The site on RaiR, a transcriptional activator from Maritalea, posed a mixed chemical problem. Acidic and basic side chains lay beside nonpolar ones and the backbone edge of a strand, so a binder had to cover greasy surface while giving the polar groups partners. All structures and outcomes here were computed, and none was measured.

Target sequence: MSAVVALKKLSHLQNTPLEKFHSIDEAETCLNYWADCFEVRHMAYLATDLAEKNPKTACLVTTYPKKWVKRYLECDYVSIDPVIKLAREHTRPFYWSECASDDADIKEFFDDAKAHGLGEQGLTIPIHGAKADKAMFSVASDLGVDEWQGFCAQHMGNLILFSLQYHMATIDVRGALLNRPKLKYREVEILYWIAEGKTAWETSRILDISEKTVEHGLKQIRSKFNATNTTHAVSLAFRFGILH

Starting nanobody: QVQLVESGGGLVQPGGSLRLSCAASGSNFDLYSMGWYRQAPGKQRELVAHISVAGRTRYADSVKGRFTISRDNAKNTVYLQMNSLKPEDTAVYYCNEYEIYIDGGMFIRREGRESWGQGTQVTVSS

Backbone model:
Amino acid sequence: MSAVVALKKLSHLQNTPLEKFHSIDEAETCLNYWADCFEVRHMAYLATDLAEKNPKTACLVTTYPKKWVKRYLECDYVSIDPVIKLAREHTRPFYWSECASDDADIKEFFDDAKAHGLGEQGLTIPIHGAKADKAMFSVASDLGVDEWQGFCAQHMGNLILFSLQYHMATIDVRGALLNRPKLKYREVEILYWIAEGKTAWETSRILDISEKTVEHGLKQIRSKFNATNTTHAVSLAFRFGILH
Amino acid sequence: QVQLVESGGGLVQPGGSLRLSCAASGSNFDLYSMGWYRQAPGKQRELVAHISVAGRTRYADSVKGRFTISRDNAKNTVYLQMNSLKPEDTAVYYCNEYEIYIDGGMFIRREGRESWGQGTQVTVSS
């Protein structure tokens, strides 16, 4: 039933490509909708420089449980994630089982992912765009090995088509996210209170730091935004989505 | 800005042991991953050991099995226990923090300290 519905909906998509997303929320809604249509447990989209050995920034849209995302960050899994490593090296889709290794860190990574709700199987489609824009699209499932391979064989063309259209639909959102100035945690805290109308002194009291430290932070923020003054930096922070 | 102070270095014979400490100022220590780095004269600074927010550890191949990184969040301190020291371990040792977080769909990983401190000298000689 759902596979027939997904094929019908994807056929419509082939004739009318996805429109560009205007926000990360739209991208998330679309991803959740299509994960349900394909009857897969999860979908994830990661846009980053895959050639970078230790990527420092990325645009992530995922249906993964929040507890997994939190665990991933707390364990610094980006430094050893074998799916990212293999996506760097391949232009073809690959099963997560192809990442299997005797390395204890890799075994722990997959066991931890499973324990936090990712599912039993996965497939990743590397995306290498024409302007060196890079991404990967992942699909996770609870199917057994043979059933998963059968599912992927049946739906591979549709999954690749969707992944490519999704990648193009994120172009404005990921451009805004990847090009925005990257502030340290403390700098975001300082800017938040300044944007709430607090003075540097008031902000220093709220954060329990010296006023000199707040002023230094504001100088760094202005430099990172190439802003002429603090008001300009606040305006840019809203435009880049650093503040809401 | 966060202040990190390395200590515990010294002169030791091959096969000996040292314990390095890195004291951090500030109330946010438990939000950071921490790393120990070293730089020998004329060489690039390299990561030696890393401990994540969740306590996961990683080591350079050259020190695996000999060095142990640990953290004490109550004392805002990270440690490097160095055993079976070799002359090749001679270097200035530094600590640094880095942040990993998601902000509005942005995954961010960066080093927290722009300027490296003085470090602590470890010299292993016969």

Numbering runs sequentially along each chain, without an antibody scheme. Changed residues are always the binder's, and the residues they touched are the target's. Initially, CDR2 met target residues Glu74 to Asp76, while CDR3 ran along Lys56 to Leu60.

The first variant changed Ile100 to Trp in CDR3, where the isoleucine had rested against Asp76. It ranked worse than the start. The indole reached Pro55, Thr57, Ala58, Leu73 and Val78, but the pose shifted and the binder's Phe107 lost Val78, suggesting that the two rings competed for space.

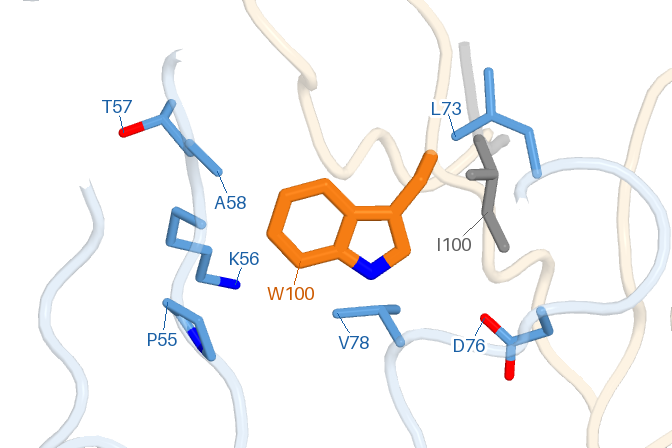
Ile100 to Trp near Leu73, Asp76 and Val78, with the old side chain gray, the new one orange and target residues blue. Throughout, dashed lines are the polar contacts of just the one model drawn; the description keeps to bonds found in a majority of the models.

Next came Phe107 to Trp. This CDR3 residue had paired its backbone with Ala58 and laid its ring against Ala58, Leu73 and Val78. The change was predicted to be damaging. Tryptophan held on to Ala58 alone and the binder moved, probably because the larger ring fitted this nonpolar patch poorly.

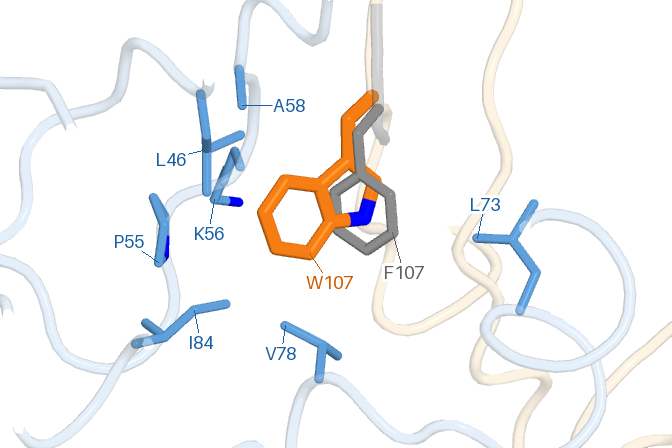
Phe107 to Trp beside Ala58, Leu73 and Val78.

Later in CDR3, Gly112 to Trp was paired with Glu114 to Trp. The glycine had no lasting contact, and the glutamate only grazed Lys184. This variant ranked far worse and could not be placed reliably. Such sparse contacts offered no explanation, though the added bulk may have disturbed the loop.

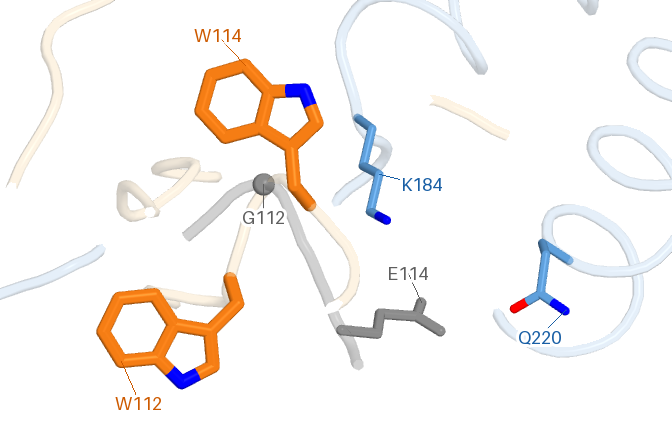
Gly112 to Trp and Glu114 to Trp, overlaid on the earlier pose near Lys184 and Gln220.

Glu99 to Leu replaced a CDR3 acid that just brushed Tyr185. The change was predicted to be tolerated, ranking about level with the start, and was not kept. Leucine found no stable partner, so little seemed gained or lost.

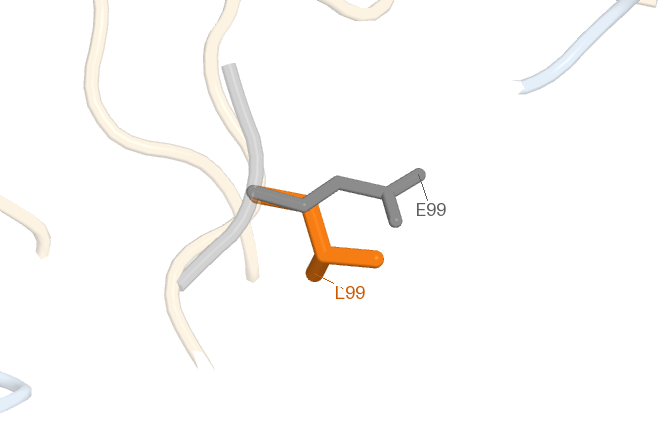
Glu99 to Leu, with the old binder overlaid on the new pose and no target residue close enough to draw.

Asp103 to Glu and Arg109 to Tyr were tried together in CDR3. The aspartate had formed a salt bridge and a backbone hydrogen bond with Arg180; the arginine had bridged to Asp76 and lain along Lys56, backbone bonded to backbone. The result was a poorer predicted binder, with an uncertain pose. Tyrosine could not replace the positive charge, and the longer acid may have been misaligned.

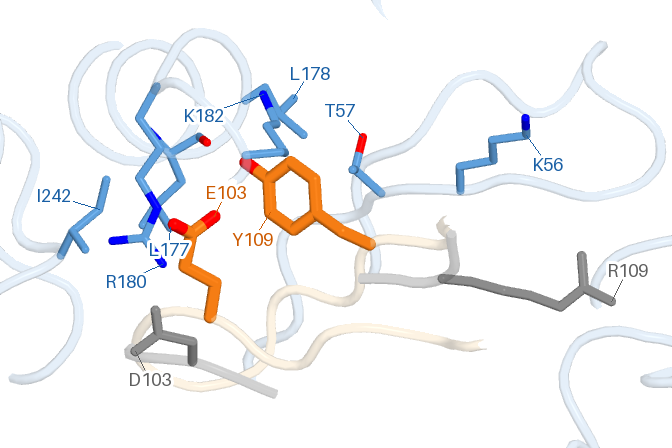
Asp103 to Glu and Arg109 to Tyr, overlaid on the earlier pose near Lys56 and Arg180.

Another CDR3 variant combined Tyr98 to Phe, Ile100 to Leu, Gly104 to Ala and Phe107 to Ser. Tyr98 had hydrogen-bonded to Asp76, Ile100 had leaned on it, Gly104 had skimmed Ile24, Leu177 and Arg180, and Phe107 had covered the Ala58 patch. It ranked far worse, and no dependable pose emerged. Losing the tyrosine hydroxyl and the nonpolar cover were plausible causes, though neither was isolated.

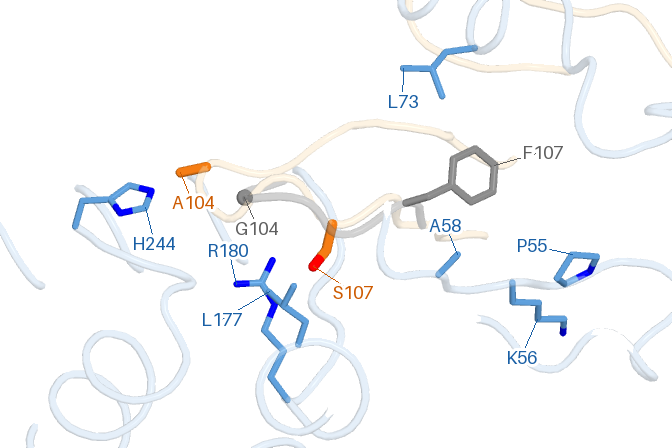
Phe107 to Ser and Gly104 to Ala, overlaid on the earlier pose near Ala58, Leu73 and Leu177.

In CDR2, Ser52 to Gly removed a side chain that touched Cys75 and hydrogen-bonded to the backbone of Glu74. This alone was predicted to be severely damaging, leaving the binder's placement unresolved. The small hydroxyl probably helped seat CDR2 against the target helix.

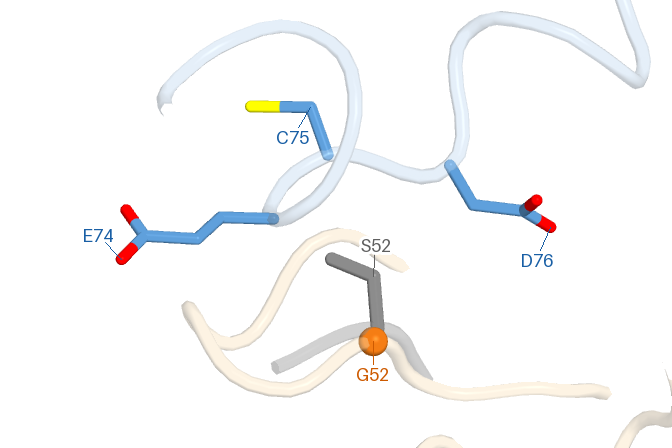
Ser52 to Gly, overlaid on the earlier pose beside Glu74, Cys75 and Asp76.

Val53 to Arg in CDR2 came with Tyr101 to Leu in CDR3. The valine had sat against Glu74, their backbones hydrogen-bonded, while the tyrosine lightly touched Leu73 and Leu183. The pair ranked worse. No trustworthy pose showed whether arginine reached the nearby acid, and either change could have been responsible.

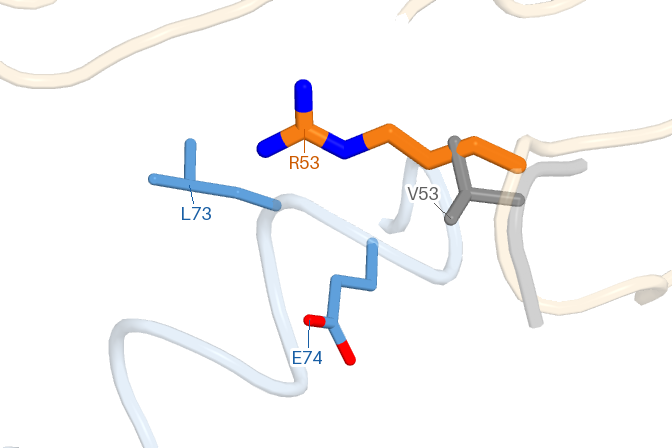
Val53 to Arg beside Leu73 and Glu74.

The start was then given Tyr101 to His, Ile102 to Tyr, Met106 to Leu and Phe107 to Leu. Besides Tyr101's light contacts, Ile102 had touched Leu73, Met106 had met Thr57 and Leu177, and Phe107 had covered Ala58, Leu73 and Val78. This was a better predicted binder and became the best design so far, with all four changes carried forward. Tyr102 hydrogen-bonded to the Leu60 backbone and lay against Leu60, Val69 and Leu73. Leu106 retained Leu177, Leu107 retained Ala58, and His101 grazed Tyr185. Tyrosine's combination of ring and hydroxyl plausibly suited a strand edge amid nonpolar residues, but its share of the gain was unknown.

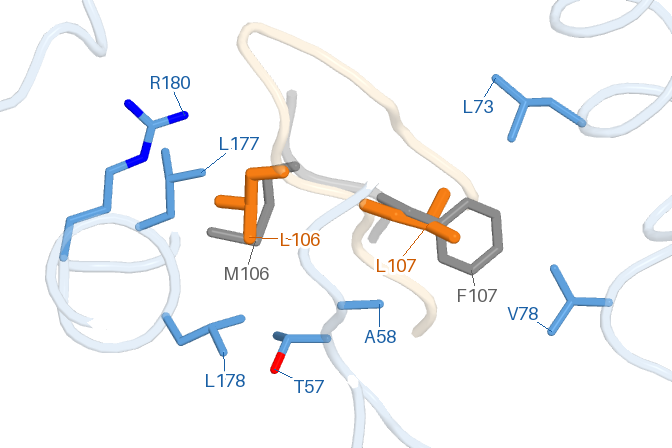
Met106 to Leu and Phe107 to Leu near Ala58, Leu73 and Leu177.

On that background came Ser52 to Leu, Gly105 to Ile, Ile108 to Glu and Gly112 to Phe. Ser52 had bonded to the Glu74 backbone, the glycines had made backbone bonds to Leu60 and Lys184 respectively, and Ile108 had brushed Lys56. The variant ranked far worse. Ile105 reached Ile24, Cys59, Val61 and Leu177, Glu108 bridged to Arg180, and Phe112 met Tyr185. However, Leu52 lay against Cys75 and Asp76 without the serine's bond, the pose shifted, and binder residues 53 and 54 lost their backbone bonds to Glu74. Unseating CDR2 probably outweighed the additions.

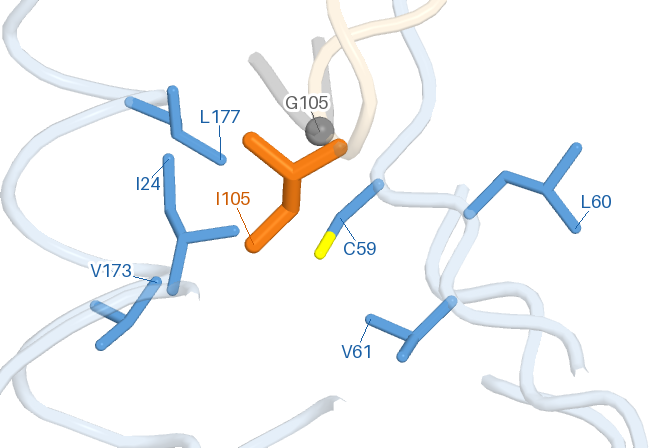
Gly105 to Ile among Ile24, Cys59, Leu60, Val61 and Leu177.

Leu106 to Arg and Glu114 to Asp altered a leucine resting on Leu177 and an acid lying near the like-charged Glu187. Together they were predicted to be damaging. Asp114 had no persistent contact, while Arg106 touched Thr57, Leu177 and Arg180, bringing positive charges together in a way that was probably unfavorable.

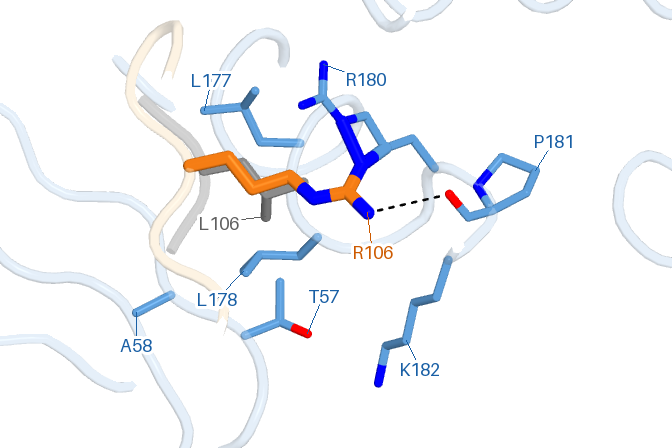
Leu106 to Arg near Thr57, Leu177 and Arg180.

Glu99 to Gln neutralized a side chain that now grazed Lys184 and Tyr185. It ranked better and joined the best design so far. Glutamine itself only brushed Tyr185. Elsewhere, the binder's Tyr98 engaged Asp76 and its Val2 met Arg186, while its Arg109 let go of Asp76 and Val78. The benefit may have been indirect, and since leucine had made no difference in the starting design, charge removal was not a clear explanation.

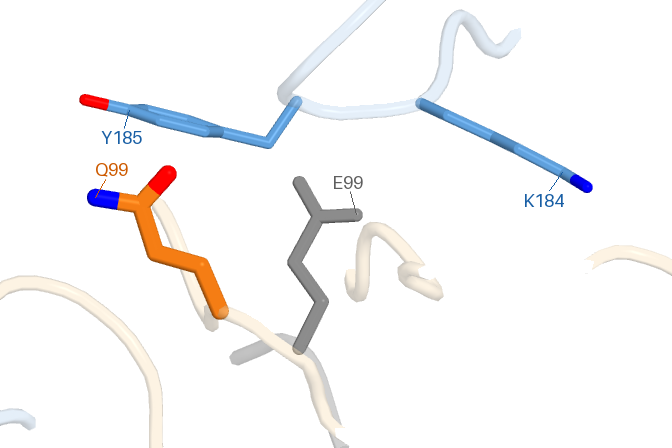
Glu99 to Gln near Lys184 and Tyr185.

Val53 to Tyr was combined with Leu107 to Thr. The old residues had contacted Glu74 and Ala58 respectively, each adding a backbone hydrogen bond. This was a far poorer predicted binder, lacking a credible pose. The ring may have crowded CDR2, or threonine may have been too small and polar for its patch.

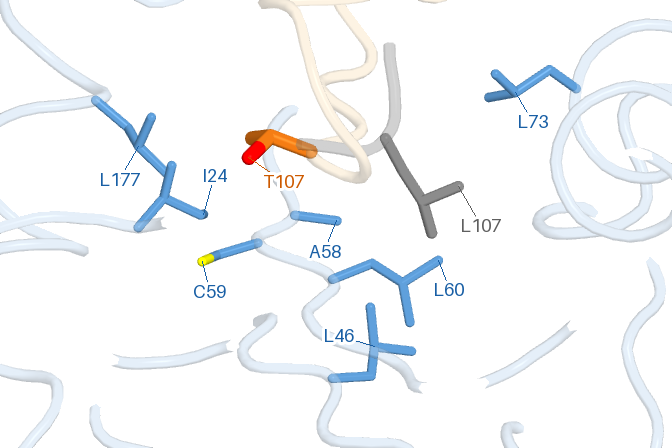
Leu107 to Thr near Ala58, Leu60 and Leu73.

Arg58 to His in CDR2 accompanied Tyr98 to Val. The arginine had hydrogen-bonded to Ser79 and touched Ile80, and the tyrosine had rested against Asp76 and hydrogen-bonded to it. The variant ranked far worse. His58 kept only Ile80, Val98 hardly reached Asp76, and the pose moved. The shorter side chains apparently could not span the distance to their polar partners.

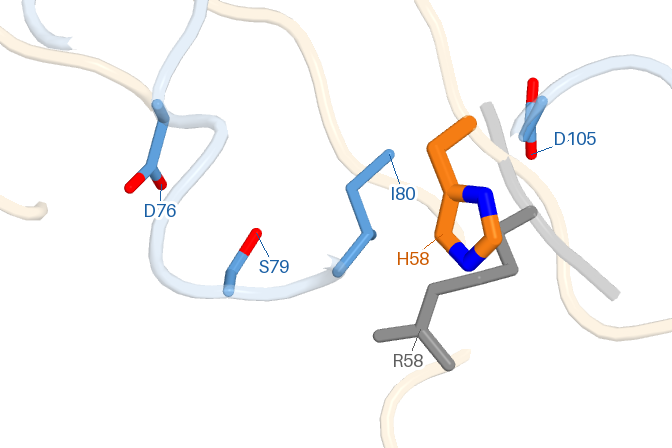
Arg58 to His near Asp76, Ser79 and Ile80.

Asn28 to Asp in CDR1 was made with Ile100 to Trp. The asparagine had hydrogen-bonded to Glu189, and the isoleucine now touched Leu73. The pair was predicted to be advantageous, and both were kept. Asp28 had no steady partner, but Trp100 lay against Lys56, Leu73 and Val78 and hydrogen-bonded to Asp76, while the binder's Leu107 gained Leu73. Tryptophan had ranked worse in the starting design, so the smaller residue at 107 may have made room for it, although Asp28 and the other intervening changes could also have mattered.

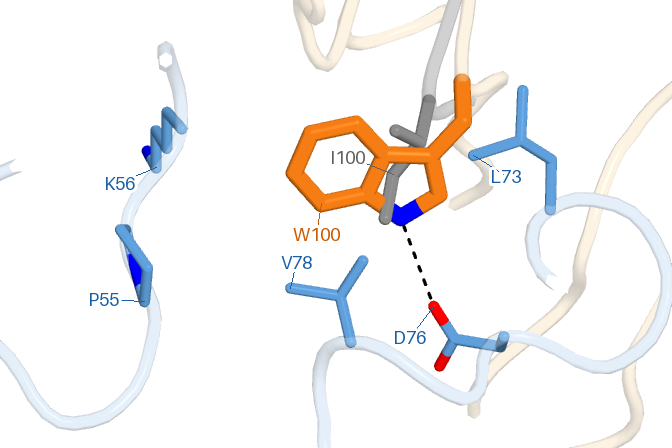
Ile100 to Trp beside Lys56, Leu73, Asp76 and Val78.

This last variant was the best overall, ranking far better than the start, with a confidently predicted interface. It carried Asp28, Gln99, Trp100, His101, Tyr102, Leu106 and Leu107.

Final sequence: QVQLVESGGGLVQPGGSLRLSCAASGSDFDLYSMGWYRQAPGKQRELVAHISVAGRTRYADSVKGRFTISRDNAKNTVYLQMNSLKPEDTAVYYCNEYQWHYDGGLLIRREGRESWGQGTQVTVSS

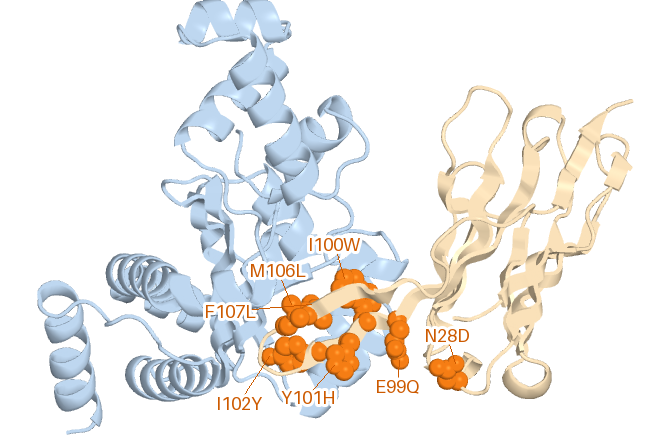
The final complex, with the target pale blue, the binder pale orange and side chains differing from the start as orange spheres.

The predictions favored a binder anchored by backbone hydrogen bonds, from positions 53 and 54 to target Glu74 and from 105, 107 and 109 to target Leu60, Ala58 and Lys56. Binder Ser52 had the clearest individual support, its small hydroxyl reaching the Glu74 backbone. Target Asp76 was best served by long hydrogen-bond donors, binder Arg58 and Tyr98, while binder Arg56 paired with target Asp105.

Over the nonpolar surface, the favored combination, whose members were never separately credited, was aromatic donors at binder positions 100 and 102 with leucines at 106 and 107. The things to avoid were tryptophan at 107, Trp100 alongside Phe107 and loss of the hydroxyl at 52. Combined changes also cautioned against bulk at 53 or 112, small polar residues at 107 and positive charge at 106 beside target Arg180. Extra contacts did not improve the predictions when they came with a displaced pose.